A phenylalanine set in an acidic stretch of helix is the landmark of this site on the phage gp6-like head-tail connector protein from Neisseriaceae. The binder was an antibody Fv, with a heavy chain (HC) and a light chain (LC), each numbered sequentially. All structures and outcomes here came from computation, not experiment.

Target sequence: MKFITVEELKLWARIDEDGEPDSFFEALIEAASAVVLDHIGKPEHIGWDLKKPATMPKQVKQAVCLAAAALYADRENGNPLTPAVRAILMPLRSLPYA

Starting design: VH: EVQLVQSGPELKKPGASVKVSCKASGYTFTAHVMNWVRQAPGQGLEWMGWIYANVAHPTYADDFKGRFVFSLDTSVSTAYLQISSLKAEDTAVYYCERLTYTSNWGQGTLVTVSS VL: DIQVTQSPSSLSASVGDRVTITCITSTDISKKLNWYQQKPGKVPKLLISGASTLQPGVPSRFSGSGSGTDFTLTISSLQPEDVATYYCLQDKSAPLTFGQGTKVEIK

Predicted starting complex, target first:
Amino acid sequence: MKFITVEELKLWARIDEDGEPDSFFEALIEAASAVVLDHIGKPEHIGWDLKKPATMPKQVKQAVCLAAAALYADRENGNPLTPAVRAILMPLRSLPYA
Amino acid sequence: EVQLVQSGPELKKPGASVKVSCKASGYTFTAHVMNWVRQAPGQGLEWMGWIYANVAHPTYADDFKGRFVFSLDTSVSTAYLQISSLKAEDTAVYYCERLTYTSNWGQGTLVTVSS
Amino acid sequence: DIQVTQSPSSLSASVGDRVTITCITSTDISKKLNWYQQKPGKVPKLLISGASTLQPGVPSRFSGSGSGTDFTLTISSLQPEDVATYYCLQDKSAPLTFGQGTKVEIK
Repeated sequence: MKFITVEELKLWARIDEDGEPDSFFEALIEAASAVVLDHIGKPEHIGWDLKKPATMPKQVKQAVCLAAAALYADRENGNPLTPAVRAILMPLRSLPYA
Repeated sequence: EVQLVQSGPELKKPGASVKVSCKASGYTFTAHVMNWVRQAPGQGLEWMGWIYANVAHPTYADDFKGRFVFSLDTSVSTAYLQISSLKAEDTAVYYCERLTYTSNWGQGTLVTVSS
Repeated sequence: DIQVTQSPSSLSASVGDRVTITCITSTDISKKLNWYQQKPGKVPKLLISGASTLQPGVPSRFSGSGSGTDFTLTISSLQPEDVATYYCLQDKSAPLTFGQGTKVEIK
């Protein structure tokens, strides 16, 4: 799943032509989106139906942009769950009871 | 020098499993995406999907969701393709390829599935 | 999913001939199309990225053009070492899609 486009990421992170194909950024966005969704836990508890894009909280796009930018900035050792990402997601997070 | 060295050819019976390895050298493994590409005998190239090595996140083309699993061992800079419940139609050469504008290909691994 | 139709499936030409291979996509992919060469028994090699960017070490007789949905690989003067199968690949969005290939032979 991708919660942002390559164009949105490039605009947000001010990425010009950098010698990587767009498919690299697509893979990076898919990974960042997966990490953000996993961190939220149960999107249905915040009214987010994954099959209905209009139900996605606006903060999710911001979090995915930041997470993907963190991965891009330090490709070798980058952590997508930065303090800023965690702070944005904290109100959206549902803790699993298992 | 970038090198992708794949494991050797495999001869399998239907229903078996196979694990193809792709050992990378000459670049930072965790900074890149690894493609997997299939080529059946006498046929064209078919994109199977990719794995982003930093977080080990795979993406599969629809025809490869299920029996095909991409994985990594970053301690030895190696990507893996596992195919379960092998079918005769899985007979092909399987390539790993580093997703860059310069494009680097493994030598291919022939998997033959026959009864 | 983005379909890619490559033509012709095969061709035979004389040394020195101009050769043209075409890929047409089902949707606008801007310039996100690559061309690969696969010589018999060898692994594929990237020739052209971004529709028209020639890779280092690729002879200047190879060129790519197009944007949107119509893309062309041209070999201006076919040489014996150009005997291969050529593939285009759209890399605008996953799933990535190869053309079915064009086998080029010398008469």

Binder residues carry HC or LC, and unprefixed residues belong to the target. At the start, the heavy chain lay across the helix bearing F24 and reached the loops around P21 and R75, while the light chain made polar contacts with E7, D22 and E26. Each mutant was compared with the incumbent, the best design up to that point.

In this model, HC V33H, HC T100V and LC D91Y together appeared to leave the binder far worse at binding the target. HC V33 in CDR-H1 had rested against F24 and A27, HC T100 had grazed P21, and LC D91 had brushed P21, D22 and S23. The mutant could not be placed reliably. Bulkier residues may have crowded the helix, but no single mutation could be blamed.

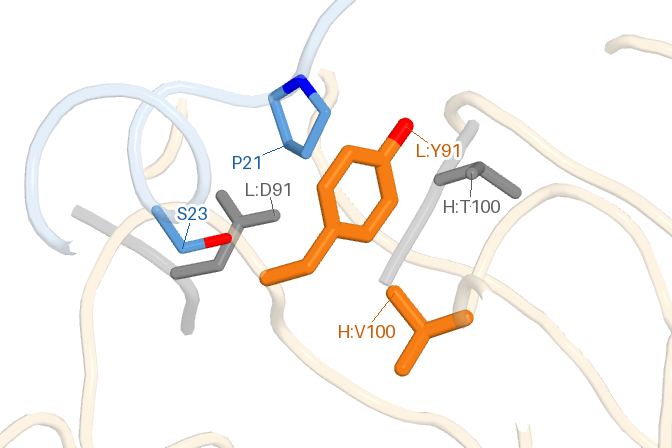
LC D91Y and HC T100V near target P21 and S23, with old side chains in gray, new ones in orange and target residues in blue. The close-ups each come from a single predicted structure, whose polar contacts are dashed; some don't hold up in repeat predictions, and the text doesn't count them.

Bearing HC N54Q, the binder was predicted to bind more strongly. The CDR-H2 asparagine had hydrogen-bonded to the backbone of R75. Glutamine bonded instead to the backbones of D74 and G78 and lay against L71 and R75, so its extra methylene probably carried the amide farther into this loop. HC A31 also gained a backbone hydrogen bond to R75, and HC Y52 picked up F24 and A27. This mutant became the incumbent.

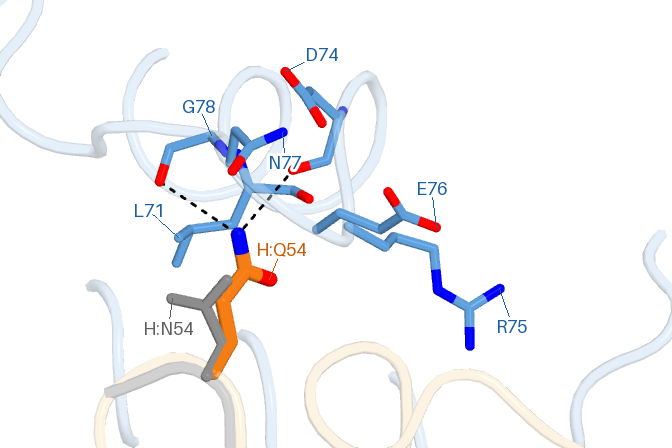
HC N54Q beside target L71, D74, R75 and G78.

Had HC Y101D gone ahead, the incumbent would have been by far the better binder, by prediction. The CDR-H3 tyrosine had covered G19, E20 and P21 and hydrogen-bonded to the E20 backbone, whereas aspartate reached only G19. The HC A31 bond to R75 also went. Trading a broad ring for a short carboxylate likely sacrificed packing and put negative charge beside an already acidic loop.

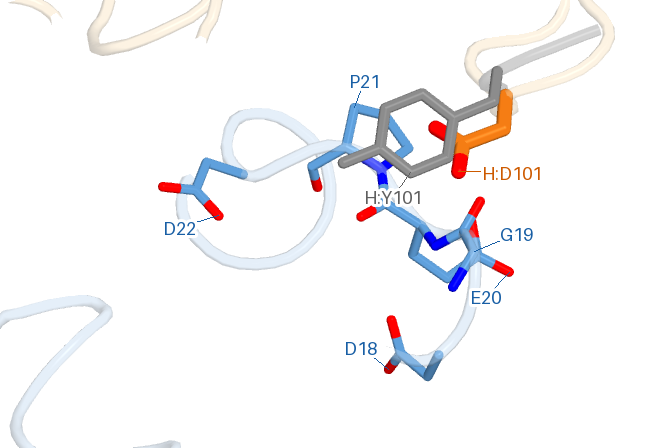
HC Y101D at the target loop from D18 to D22.

In this model, HC H57M appeared to weaken binding greatly. Methionine met E30 and A31 just as the CDR-H2 histidine had, so the local contacts did not explain the drop. Farther off, HC Y52 lost F24, LC K32 came near the like-charged K10, and LC K92 gained a salt bridge with D22. A flat, polar ring may suit the surface beside E30 better than a flexible, nonpolar chain.

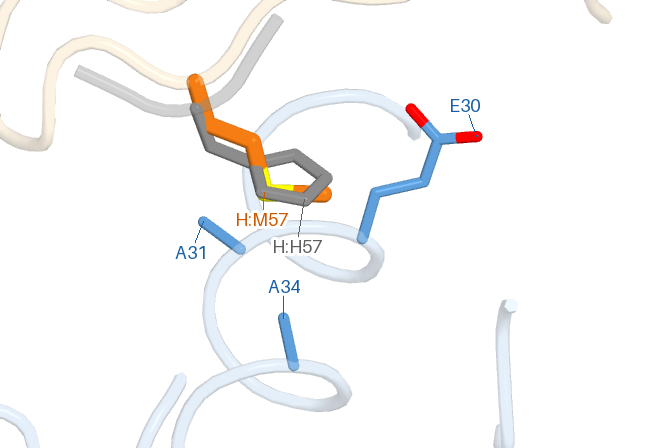
HC H57M with target E30, A31 and A34.

With the HC V33L substitution, the binder was predicted to bind much less strongly. Leucine kept the contacts with F24 and A27, but the HC A31 bond to R75 was lost, even as LC K92 paired with D22. The longer side chain may have held CDR-H1 slightly off the target, which would suggest a tight space here.

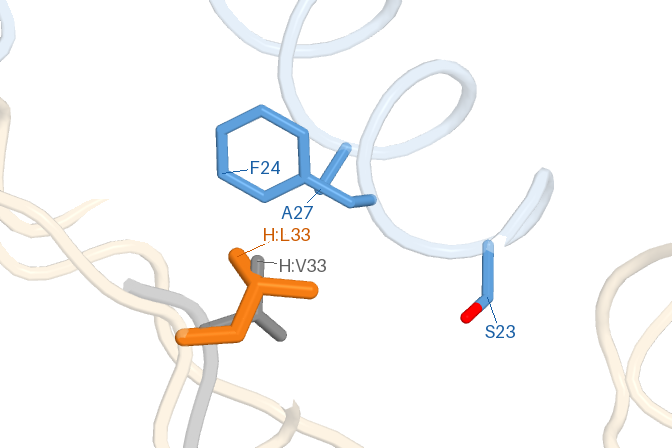
HC V33L facing target S23, F24 and A27.

If HC H32Y, HC Y101F and LC S93T went ahead, the incumbent was expected to be outperformed as a binder. HC Y32 skimmed E20, F24 and R75, as histidine had. HC F101 still covered G19 to P21, without the hydrogen bond to E20, suggesting that the ring mattered more than that bond. In CDR-L3, LC T93 hydrogen-bonded to E26, which serine had only grazed, and LC D91 gained a bond to S23, though HC Y52 lost A27. The credit could not be divided, and all three mutations entered the new incumbent.

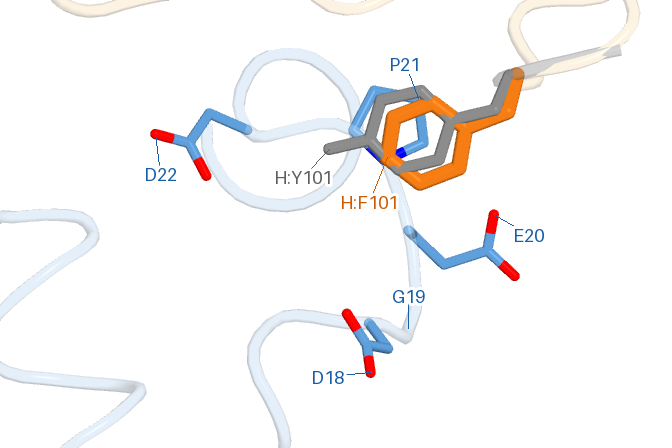
HC Y101F over target G19, E20 and P21.

In this model, HC W50Y, HC Y52Q and HC V55N appeared to leave the binder far poorer at binding. HC W50 had spanned S23, E26 and A27 and hydrogen-bonded to E30, HC Y52 had covered F24, L28 and A31, and HC V55 had met A31. No dependable pose emerged. Making CDR-H2 smaller and more polar probably stripped cover from the helix's nonpolar face.

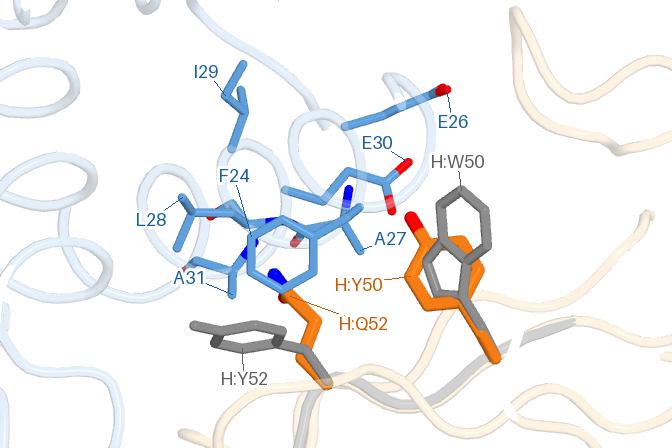
HC Y52Q and HC W50Y laid onto the earlier design's pose, near target F24, A27, L28, E30 and A31.

Carrying HC T28R, the binder was predicted to bind less strongly. Arginine kept the CDR-H1 threonine's contact with E76 and added a salt bridge to it, so the contacts alone did not account for the loss. An ion pair at the rim may have repaid too little for ordering a long side chain and displacing water.

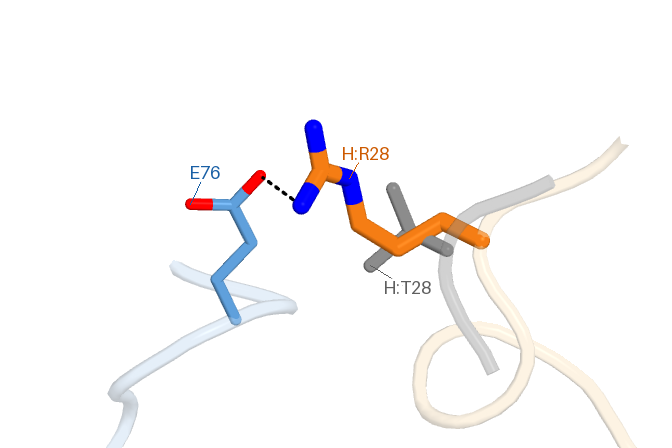
HC T28R next to target E76.

Had HC T30V gone ahead, the incumbent would have been roughly matched in predicted binding. Threonine had lightly touched R75 and E76, and the similarly shaped valine settled against E76. The hydroxyl apparently contributed little in this design. The incumbent kept HC T30.

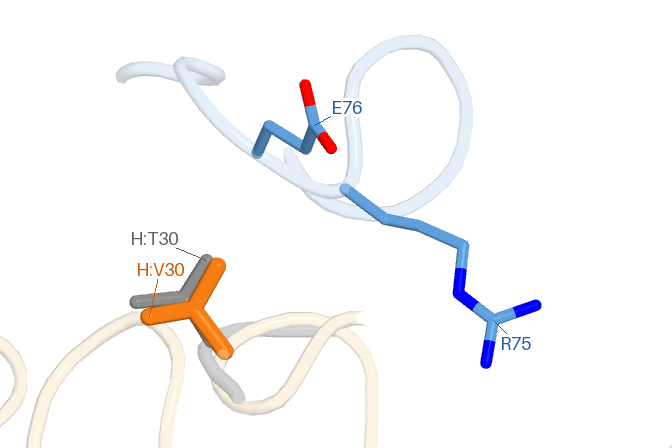
HC T30V beside target R75 and E76.

In this model, HC V33Y appeared to make the binder far worse at binding the target. Where valine had fitted against F24 and A27, tyrosine gave no trustworthy placement. Taken with the leucine result, this pointed to a space too small for larger side chains.

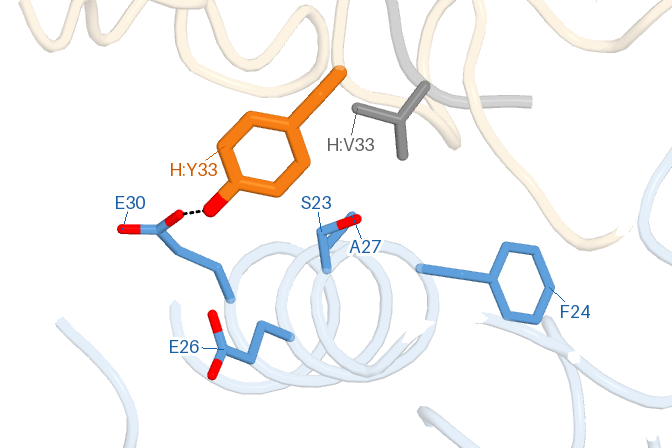
HC V33Y at the target helix around F24 and A27.

Bearing HC Y32V, the binder had a much lower predicted affinity. Tyrosine had only skimmed E20, F24 and R75, and valine retained just a faint touch on F24. Such light contacts hardly explained so large an effect. The ring may instead have supported the shape of CDR-H1.

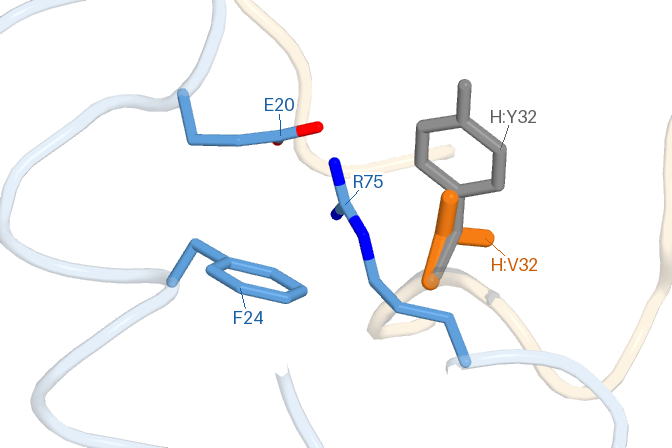
HC Y32V with target E20, F24 and R75.

If HC T30Y, HC V33F and HC L99Y went ahead, the incumbent was predicted to remain much the better binder. Aromatic rings replaced a threonine near R75 and E76, the valine against F24 and A27, and a CDR-H3 leucine on S23, and the complex could not be modelled with confidence. HC V33F was a plausible cause, given the other enlargements there, but it was not tested alone.

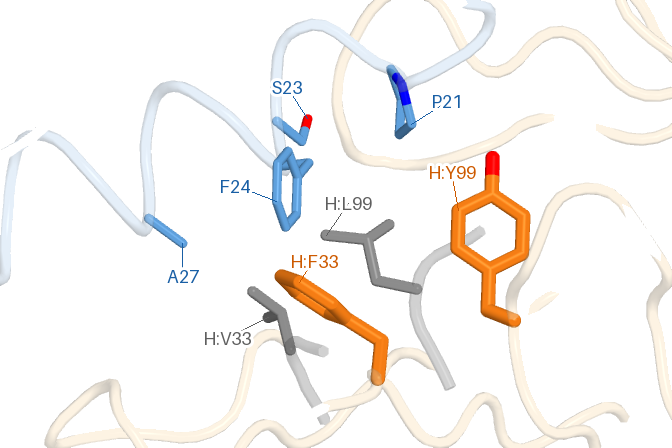
HC V33F and HC L99Y near target P21, S23, F24 and A27.

In this model, HC Y52F, HC L99Y and LC D91N appeared to impair binding severely. HC F52 kept L28 and A31 but exchanged F24 for L71. HC Y99 added contact with P21 and a hydrogen bond to S23, while LC N91 touched P21 and bonded to S23 through its backbone. Meanwhile HC W50 lost its bond to E30, and HC Q54 lost its hold on D74 and R75. The gains near S23 seemed to come at the expense of the CDR-H2 fit.

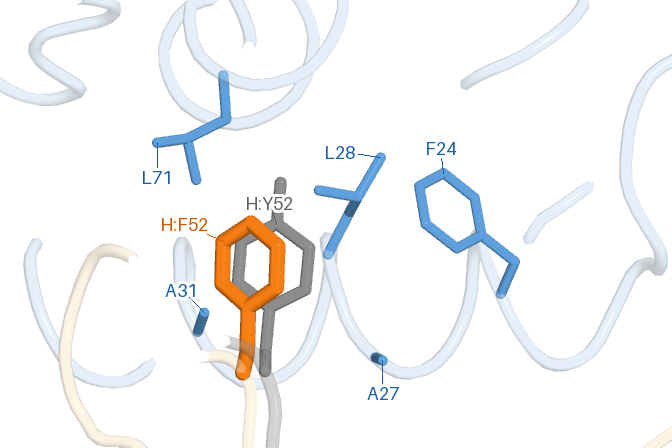
HC Y52F among target F24, A27, L28, A31 and L71.

With HC W50V in place, the binder was predicted to bind far less strongly. Tryptophan had lain along S23, E26 and A27 while bonding to E30, but valine scarcely reached A27. HC V33 lost A27, and the bonds from HC T59 to E30 and LC T93 to E26 disappeared, with only LC L96 gaining contact, at S23. The indole probably both filled this space and positioned its neighbours.

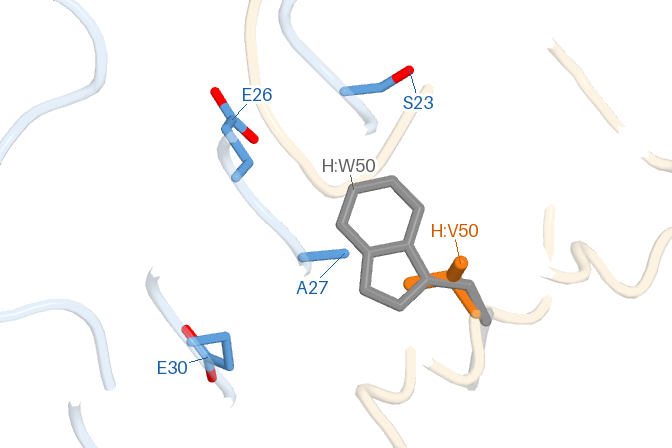
HC W50V opposite target S23, E26, A27 and E30.

Had HC T28Y, HC A31T and LC L96E gone ahead, the incumbent would have led by a wide margin in predicted binding. HC Y28 still met E76. HC T31 touched R75 and E76 but lacked alanine's backbone bond to R75. LC E96 hydrogen-bonded to S23, which leucine had only brushed, yet it brought a carboxylate toward an acidic helix. HC W50 lost its E30 bond and HC Y52 lost F24 and A31, suggesting a shifted fit that could not be traced to one mutation.

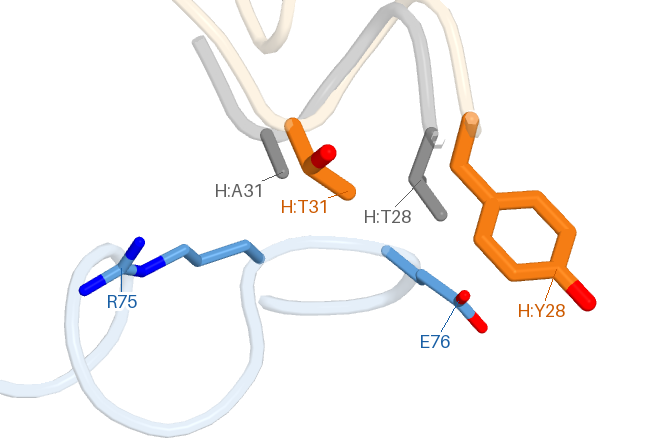
HC A31T and HC T28Y beside target R75 and E76.

In this model, HC A53V and LC K31D appeared to leave the binder better at binding the target. Neither position made steady contact with it, before or after. HC Y52 regained A27, while HC A31 stopped leaning on R75. The contacts offered little explanation, though an indirect effect on loop shape was possible. Both mutations were carried into the new incumbent.

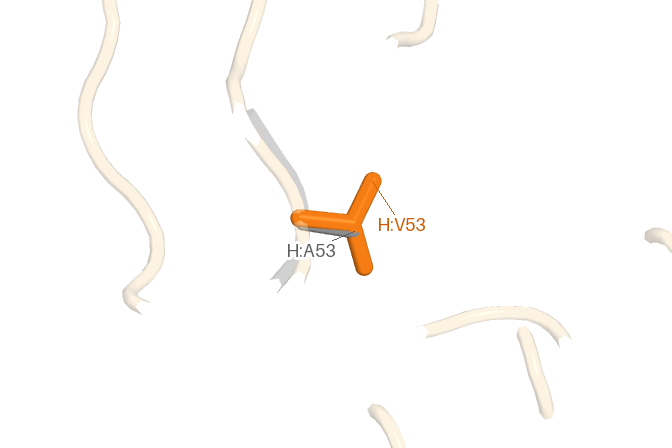
HC A53V, with no target residue close enough to be drawn.

Bearing HC T30H and HC Y32L, the binder was predicted to bind less strongly. In this incumbent HC T30 hydrogen-bonded to the R75 backbone, whereas histidine only grazed R75 and E76. HC L32 lost tyrosine's light contacts with E20, F24 and R75, although HC A31 regained its packing against R75. Either mutation could have been responsible, and the result agreed with a preference for a ring at HC 32.

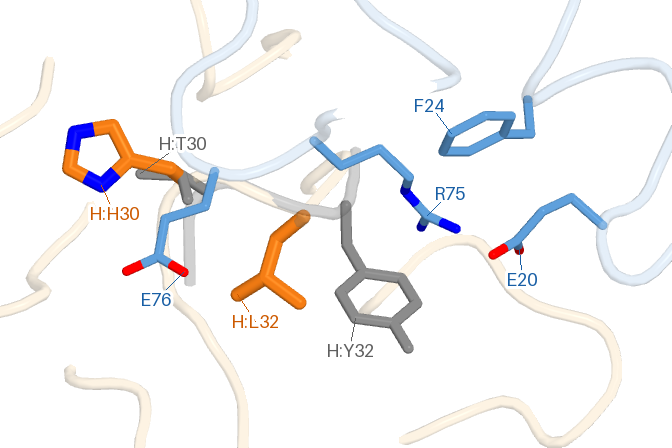
HC T30H and HC Y32L near target E20, F24, R75 and E76.

The best design overall carried HC H32Y, HC A53V, HC N54Q, HC Y101F, LC K31D and LC S93T. Its predicted binding was far better than that of the start, and its interface was modelled with confidence.

Final design: VH: EVQLVQSGPELKKPGASVKVSCKASGYTFTAYVMNWVRQAPGQGLEWMGWIYVQVAHPTYADDFKGRFVFSLDTSVSTAYLQISSLKAEDTAVYYCERLTFTSNWGQGTLVTVSS VL: DIQVTQSPSSLSASVGDRVTITCITSTDISDKLNWYQQKPGKVPKLLISGASTLQPGVPSRFSGSGSGTDFTLTISSLQPEDVATYYCLQDKTAPLTFGQGTKVEIK

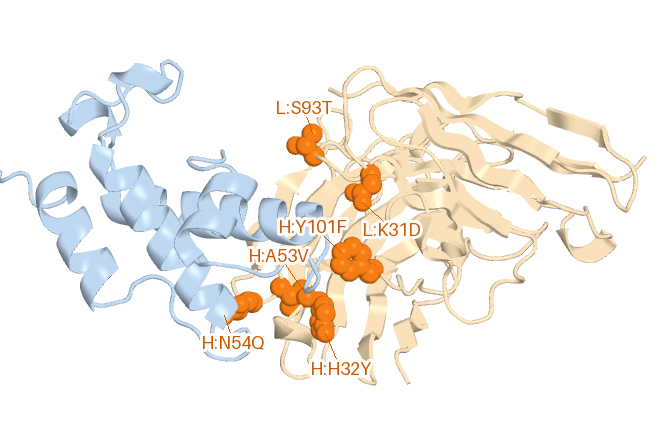
The whole final complex, with the target in pale blue, the binder in pale orange and side chains that differ from the start as orange spheres.

For this target, the predictions favored close, largely nonpolar cover of the helix around F24 and A27: a compact valine at HC 33, tryptophan at HC 50 and histidine at HC 57. HC Y52 and HC L99 completed that surface, though neither was varied alone. The loop backbone from L71 to G78 was better served by glutamine than asparagine at HC 54, the only improvement isolated to one mutation. The G19 to P21 loop favored an aromatic ring at HC 101, and a ring was also preferred at HC 32 despite its light contact. Neutral hydrogen-bond donors met the helix's acids, with HC W50 and HC T59 at E30, and LC T93 and the LC A94 backbone at E26.

The predictions argued against enlarging HC 33, removing the rings at HC 32, HC 50 or HC 57, and placing an acid at HC 101. The rim tolerated valine at HC 30 but did not reward arginine at HC 28. New salt bridges or extra bonds to S23 were no guarantee of better predicted binding, especially when the fit of CDR-H2 on the helix loosened.